Side-chain changes in a minibinder against a Hydnum rufescens lectin

The site on this lectin from Hydnum rufescens UP504 is built mostly of β-strands, with aromatic and aliphatic side chains lying among polar and charged ones. Covering nonpolar surface releases water and is generally favorable, but covering a polar group is costly unless it finds a new partner. A 79-residue binder with two helices has to strike that balance. All the structures and binding changes described here are computed predictions, not experimental observations.

Target sequence: MSLPPPSTGIATSVAGIPDNGLTPTPPQTRLAFLSSADRDIAHLRPITIPEGTRINVAFNGGTWTKPDGTLLANIVPNVGGEQGYQDHTGILNMNIKYTVQFVEDNKWGYVQGKGVADGDGVTKLFITLESDSVAAKGLTGQTIYAPGHFQNELIVATNWVFVVST

Starting binder sequence: MSEKEKKYIQLMAALMQIFMEYPNEDGTHSDEEMFIFEKSGHKLTKIFNKYKDDPKKLDEEVEKLKAELRKELEEAQAQ

Predicted structure:
């Protein structure tokens, strides 16, 4: 499939089309932190329609912990949560938004996540982070993959948070 | 947060510390190592759910899991 070049009359990249000189390198991953969110599962607030069920689960808190065991951030309680949708296949389509406060400088982070959870609670999330914290360097503007598991009996969702780089 | 939740998080962090003992030359990990680690987290979750009310048995099973994780990571890096 080929697209026309720009109208400049010189050899340039076509506007809006990826540069034809790109050769992707295999991705590498860096484990950045462990995320643990305390989910208010006593109040799922379900909305059941013919196509499936929406749940609305607040986060009561949680933590981000660096690989060396130190606390990176706290999840701000009762600001965000998960508004997941479970269709008739039993797959949970997760939509997660919440706020963290970084312990290093007390600045805030805004987290958005989307992904799926299967019937065994295995989760696969991609997230983005918006923050002006010095502790968020290397996290903002990155591709972030956060596989994990949620625990019905412990009311927590845990995620390994990887930064994907090239 | 309850004491059981704190314990679970501590155990997950311990697996993370083991994983970080086996970096590639640039401090990253391969896809194989990431998969091994992800599976160890799911195994820990199942072990914790089964034995959270039996601390002695929980600790025994967790030590077995840690040893398994180290062995798998060593084997992956020997390739």
């Amino acid at each position: 499939m080929s697209l026309p070049p720009p109208s400049t009359g010189i050899a340039t990249s076509v506007a809006g089309i990826p540069d034809n000189g790109l050769t992707p390198t295999p991705p590498q991953t860096r484990l950045a932190f462990l995320s643990s969110a305390d989910r208010d599962i006593a109040h799922l607030r379900p909305i059941t329609i013919p196509e499936g069920t929406r749940i609305n689960v607040a986060f009561n808190g949680g933590t981000w912990t660096k690989p060396d065991g130190t606390l990176l951030a706290n999840i701000v309680p009762n600001v965000g949560g998960e508004q997941g949708y479970q269709d008739h296949t039993g797959i949970l389509n997760m939509n997660i938004k919440y706020t963290v406060q970084f312990v290093e400088d007390n600045k805030w982070g805004y987290v958005q996540g989307k992904g799926v959870a299967d019937g065994d609670g295995v989760t696969k999330l991609f997230i983005t982070l918006e923050s002006d914290s010095v502790a968020a360097k290397g996290l903002t503007g990155q591709t972030i993959y956060a596989p994990g598991h949620f625990q019905n009996e412990l009311i927590v969702a845990t995620n390994w948070v990887f930064v994907v780089s090239t | 947060m309850s004491e059981k939740e704190k314990k679970y998080i501590q155990l997950m962090a311990a697996l993370m510390q083991i994983f970080m003992e086996y970096p590639n030359e640039d401090g990253t990990h391969s896809d194989e190592e990431m998969f091994i680690f992800e599976k160890s987290g799911h195994k820990l979750t199942k072990i914790f759910n089964k034995y959270k009310d039996d601390p002695k048995k929980l600790d025994e099973e967790v030590e077995k899991l840690k040893a398994e994780l180290r062995k798998e990571l060593e084997e992956a890096q020997a390739q």

Each variant is made from the parent sequence, meaning the best design up to that point, and is compared with it. Changes are always in the binder, and the lectin's residues are marked as the target's.

The first variant combines A13→L and K52→N. A13, in the first helix, only grazes target L34, while K52, in a loop, forms a salt bridge with target E153. If both changes are introduced, binding is predicted to improve. L13 rests against target G69, and N52 has no lasting contact. Binder E5 also loses its proximity to the like-charged target D38 and gains a hydrogen bond to the backbone of target I155. Better seating of the first helix may outweigh the lost salt bridge, though neither change can be credited alone. Both are carried forward.

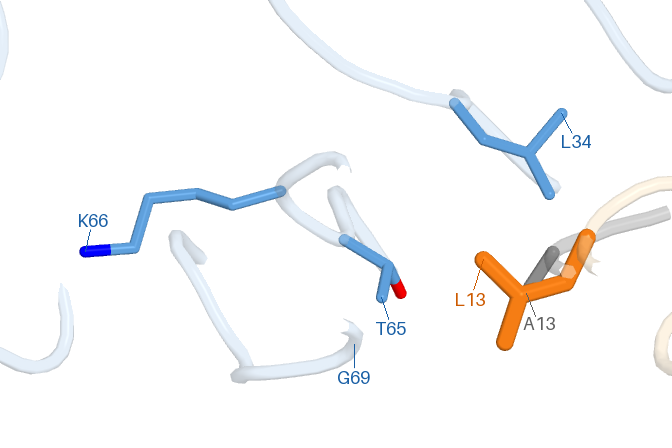
A13→L near target L34, T65, K66 and G69, with the old side chain gray, the new one orange and target residues blue. Only one of the repeated predictions is pictured each time, with dashes for its possible hydrogen bonds; the description keeps to bonds found in a majority of the models.

M12→R replaces a first-helix methionine that lies against target L34 and W160. This change strongly disfavors predicted binding. No reliable bound arrangement emerges, so there are no new contacts to interpret. A likely cause is the cost of burying a charge between nonpolar side chains.

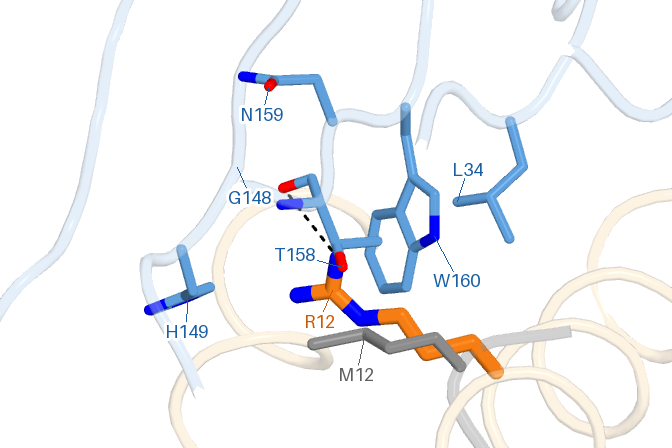
M12→R with target L34, H149, T158 and W160.

M20→I and F48→K come together. M20 touches target L31 and P67, and F48, in the second helix, touches target L154. The variant is expected to bind about as well as the parent sequence, and neither change is kept. I20 retains only target P67, and K48 just brushes target Q151. The lost packing may matter little, or may be offset by a new contact between binder M12 and target T158.

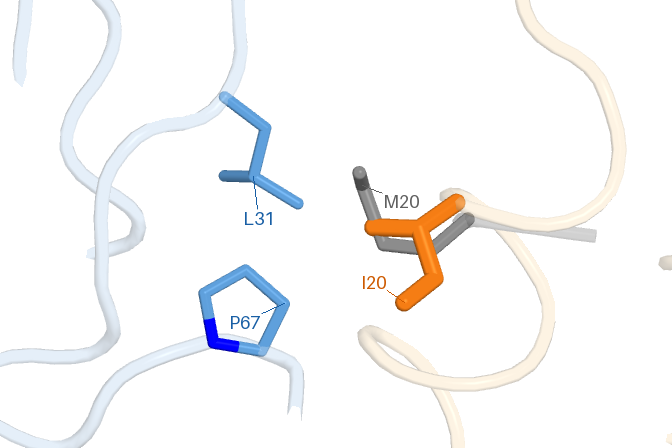
M20→I with target L31 and P67.

F37→L alters a second-helix residue whose ring meets target L31, W160 and F162. If leucine is introduced here, modelled binding improves greatly. L37 contacts only target W160. Elsewhere, binder L13 reaches target L34 as binder M12 leaves it, and binder N24 gains a hydrogen bond to target Q28. The ring may have crowded the interface, so that a smaller side chain lets the binder settle better despite touching less. L37 joins the parent sequence.

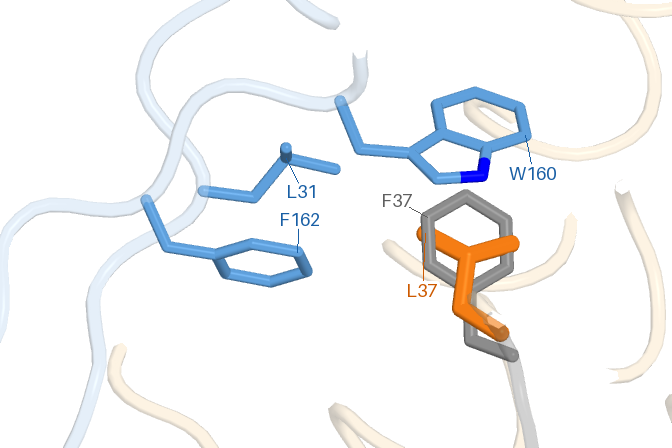
F37→L with target L31, W160 and F162.

N24→D puts a charge on the loop residue that now hydrogen-bonds to target Q28. The change has a neutral influence on predicted binding and is not kept. D24 hardly reaches target Q28, which suggests that this hydrogen bond contributes little and is not the main benefit of L37.

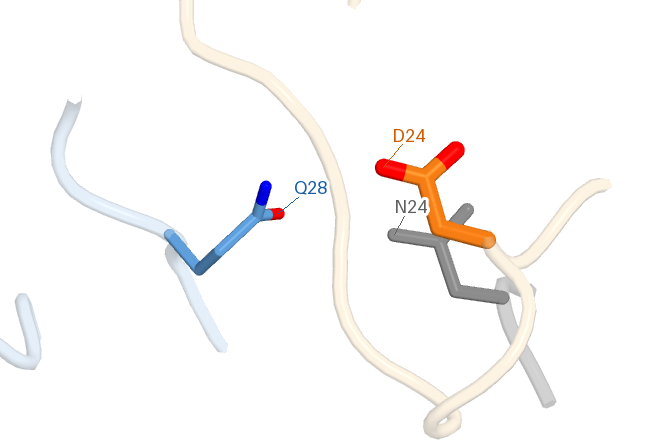
N24→D with target Q28.

E5→I removes a first-helix glutamate that lies along target L154, I155 and V156 and hydrogen-bonds to the backbone there. The variant is predicted to bind about as well as the parent sequence, so E5 stays. I5 touches only target V156, while binder Y8 gains a hydrogen bond to target T158. The losses and gains may roughly cancel.

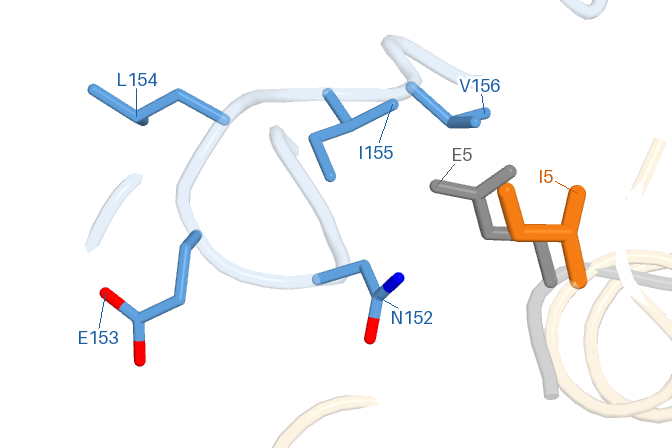
E5→I with target L154, I155 and V156.

D26→E lengthens a loop residue that makes a backbone hydrogen bond with target R30. If it is introduced, computed binding stays about the same. E26 has no persistent partner on the target, so this loop interaction also seems dispensable. The parent sequence keeps D26.

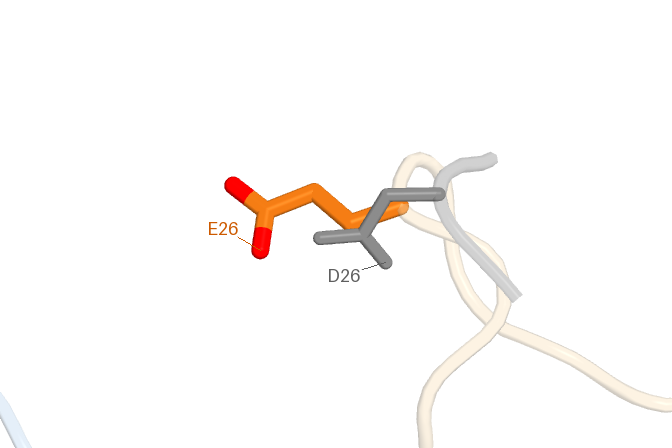
D26→E, with no target residue close enough to be drawn.

Y8→R and L13→F both fall in the first helix, where Y8 lies on target L154 and T158, and L13 on target L34 and T65. Together they disfavor predicted binding. R8 contacts target Q151, and F13 meets target T65, P67 and G69. Binder E5 loses its backbone hydrogen bond and sits near the like-charged target E153. The helix seems to fit less well, but either change could be responsible.

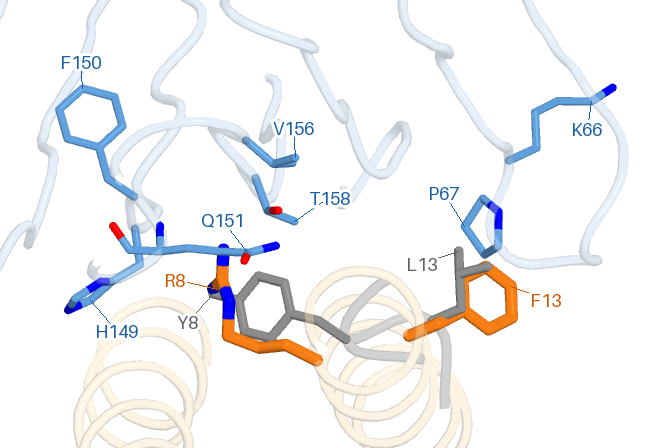
Y8→R and L13→F with target K66, P67, Q151, V156 and T158.

E5→M exchanges the glutamate beside target L154, I155 and V156 for a flexible, uncharged side chain. The variant is expected to bind about as avidly as the parent sequence, which stays as it is. M5 touches target Q151, I155 and V156, while binder K4 and Y8 lose contact with target L154. Taken with the isoleucine result, this suggests that position 5 needs neither its charge nor its hydrogen bond.

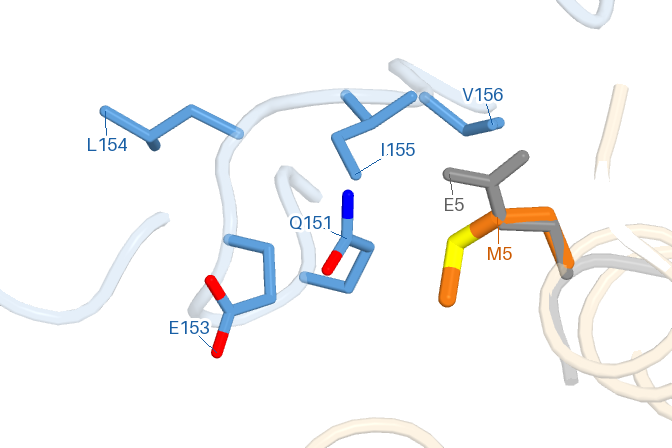
E5→M with target Q151, L154, I155 and V156.

M12→I places a branched side chain where methionine now touches only target W160. If this change is made, binding is predicted to stay about the same, and M12 is retained. I12 reaches both target L34 and W160, though some contacts elsewhere lapse, including that of binder I9 with target S36. Set beside arginine, isoleucine implies that nonpolar character matters more here than exact shape.

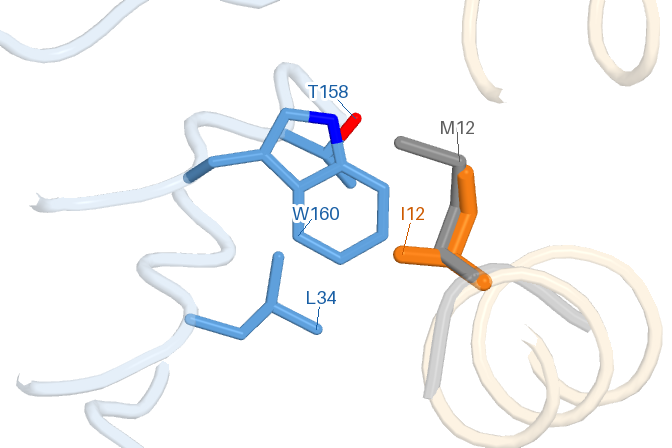
M12→I with target L34, T158 and W160.

H29→Q is paired with M34→N. H29, in the loop between the helices, hydrogen-bonds backbone to backbone with target T29, and M34, in the second helix, nestles against target T29, Y145 and F162. The pair strongly disfavors modelled binding. The binder can no longer be placed on the target with confidence. Because glutamine keeps the same backbone groups, the short, polar asparagine beside aromatic rings is the likelier cause, but neither change is tested alone.

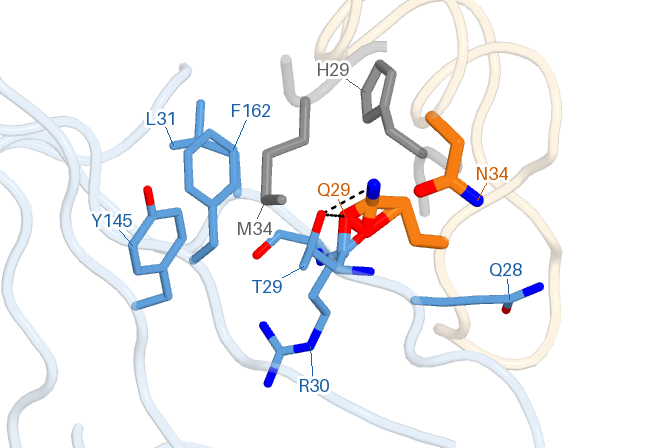
H29→Q and M34→N with target T29, Y145 and F162.

E38→K reverses a charge in the second helix. E38 forms a salt bridge with target K124, hydrogen-bonds to target Y145 and leans on target P147. The variant is predicted to bind far less avidly than the parent sequence. K38 keeps only the proline contact, and binder E5 and N24 lose their hydrogen bonds too. The likely reason is that lysine gives up both polar partners while bringing a positive charge toward target K124.

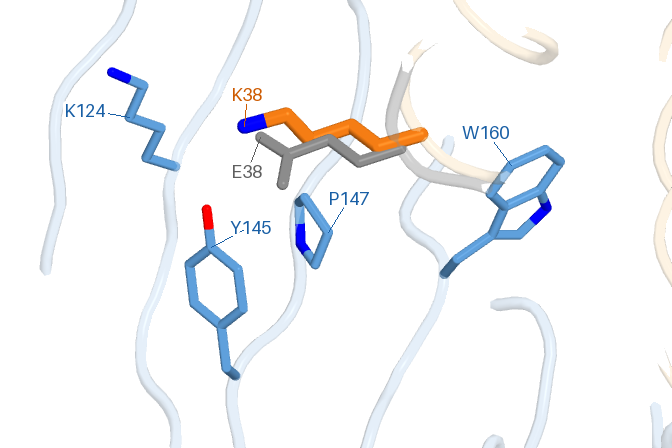
E38→K with target K124, Y145, P147 and W160.

G41→A adds a methyl group where the second helix makes only glancing contact with target W160. If it is introduced, computed binding weakens greatly. A41 presses on the tryptophan, and binder L15 loses its own contact with that ring. Alanine usually stabilizes a helix better than glycine, but here the absence of a side chain probably leaves room that the target needs.

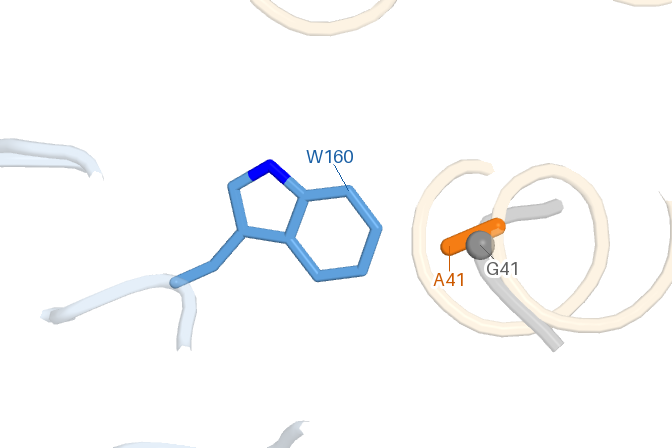
G41→A with target W160.

Q17→T shortens a first-helix residue that skims target P67. The change is neutral for predicted binding and is not carried forward. T17 makes no sustained contact, as would suit a position at the margin of the interface.

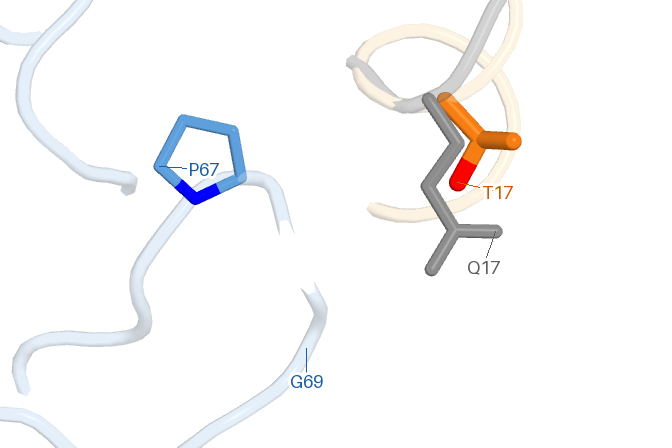
Q17→T with target P67 and G69.

L37→V and E38→S shrink neighboring residues, the first touching target W160 and the second engaging target K124, Y145 and P147. This variant is expected to bind much less avidly than the parent sequence. V37 contacts target W160 and F162, while S38 keeps only target P147. Loss of the salt bridge and hydrogen bond would fit the lysine result at position 38, although valine, a poorer helix former than leucine, may share the blame.

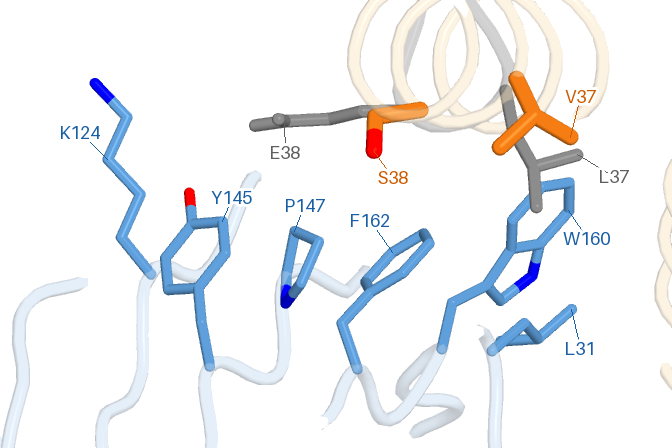
L37→V and E38→S with target K124, Y145, P147, W160 and F162.

H42→D replaces a second-helix histidine that rests on target V122. If aspartate is introduced, modelled binding stays about the same, so H42 remains. D42 instead lies against target H149 and hydrogen-bonds with it. Polar groups must give up water to bond with each other, which may explain why the exchange brings no clear gain.

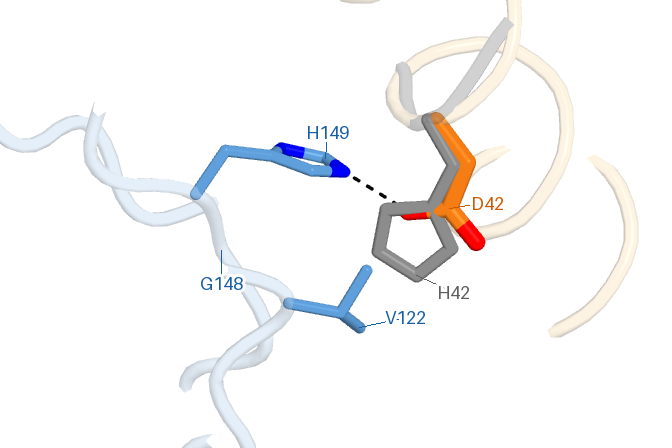
H42→D with target V122, G148 and H149.

L37→Y puts an aromatic ring in place of the leucine touching target W160. The change strongly disfavors predicted binding. Y37 meets target L31, W160 and F162, just as phenylalanine does in the starting binder, while binder L15 and M16 lose contact with target W160. Both aromatic residues fare much worse than leucine, perhaps because a bulky ring here keeps the first helix from closing onto the tryptophan.

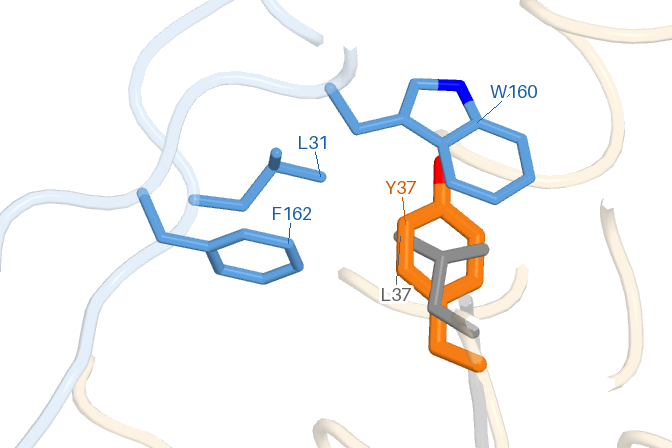
L37→Y with target L31, W160 and F162.

D31→L changes an aspartate early in the second helix that scarcely reaches target P27 and T29. The variant is predicted to bind more avidly than the parent sequence. The binder's new L31 sits against target P27, and binder E38 adds packing against target Y145. Leucine probably covers the nonpolar proline ring better than a carboxylate can. The change is kept.

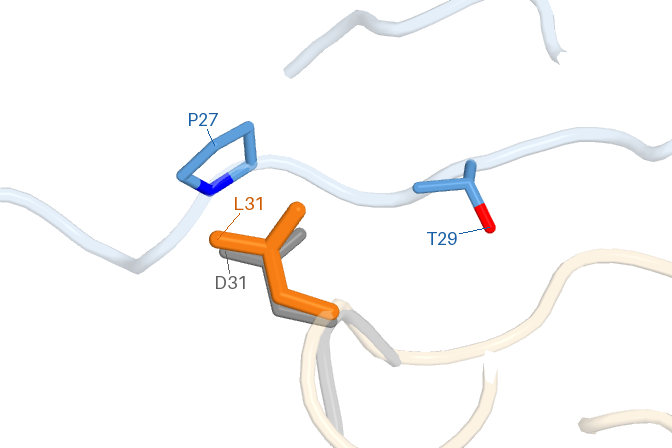
D31→L with target P27 and T29.

The best design overall carries A13→L, D31→L, F37→L and K52→N. It is predicted to bind far better than the starting binder, and its interface is modelled with confidence.

Final binder sequence: MSEKEKKYIQLMLALMQIFMEYPNEDGTHSLEEMFILEKSGHKLTKIFNKYNDDPKKLDEEVEKLKAELRKELEEAQAQ

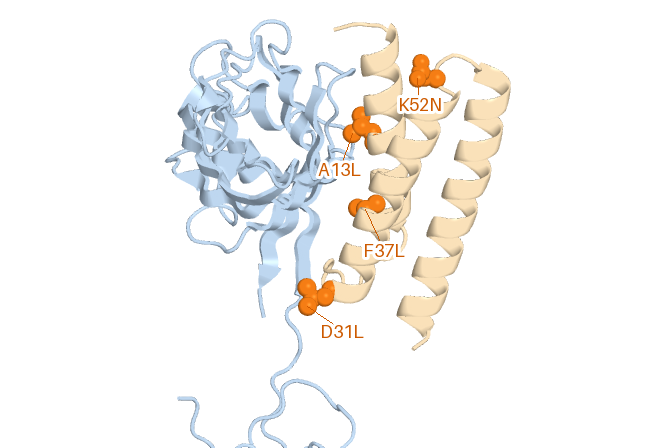
The whole final complex, with the target pale blue, the binder pale orange and the side chains that differ from the start as orange spheres.

The predictions favor a binder that covers target L31, L34, W160 and F162 with nonpolar side chains without crowding them. Binder M12, L13, L15, M16, F19 and M20 supply that cover from the first helix, and M34 and L37 from the second. Position 12 accepts methionine or isoleucine but not arginine. Beside target W160, position 37 does much better with leucine than with phenylalanine or tyrosine, and position 41 with glycine than with alanine.

Around this core, the predictions favor glutamate at position 38, facing target K124 and Y145, and leucine at binder position 31, against target P27. Keeping binder Y8, H29 and M34 is prudent, though the evidence comes only from paired changes, as it does for L13 and N52. Binder positions 5, 17, 24, 26 and 42 tolerate the alternatives tried, as do 20 and 48 when changed together. The things to avoid are a charge in the nonpolar core, a positive residue facing target K124, and extra bulk against target W160.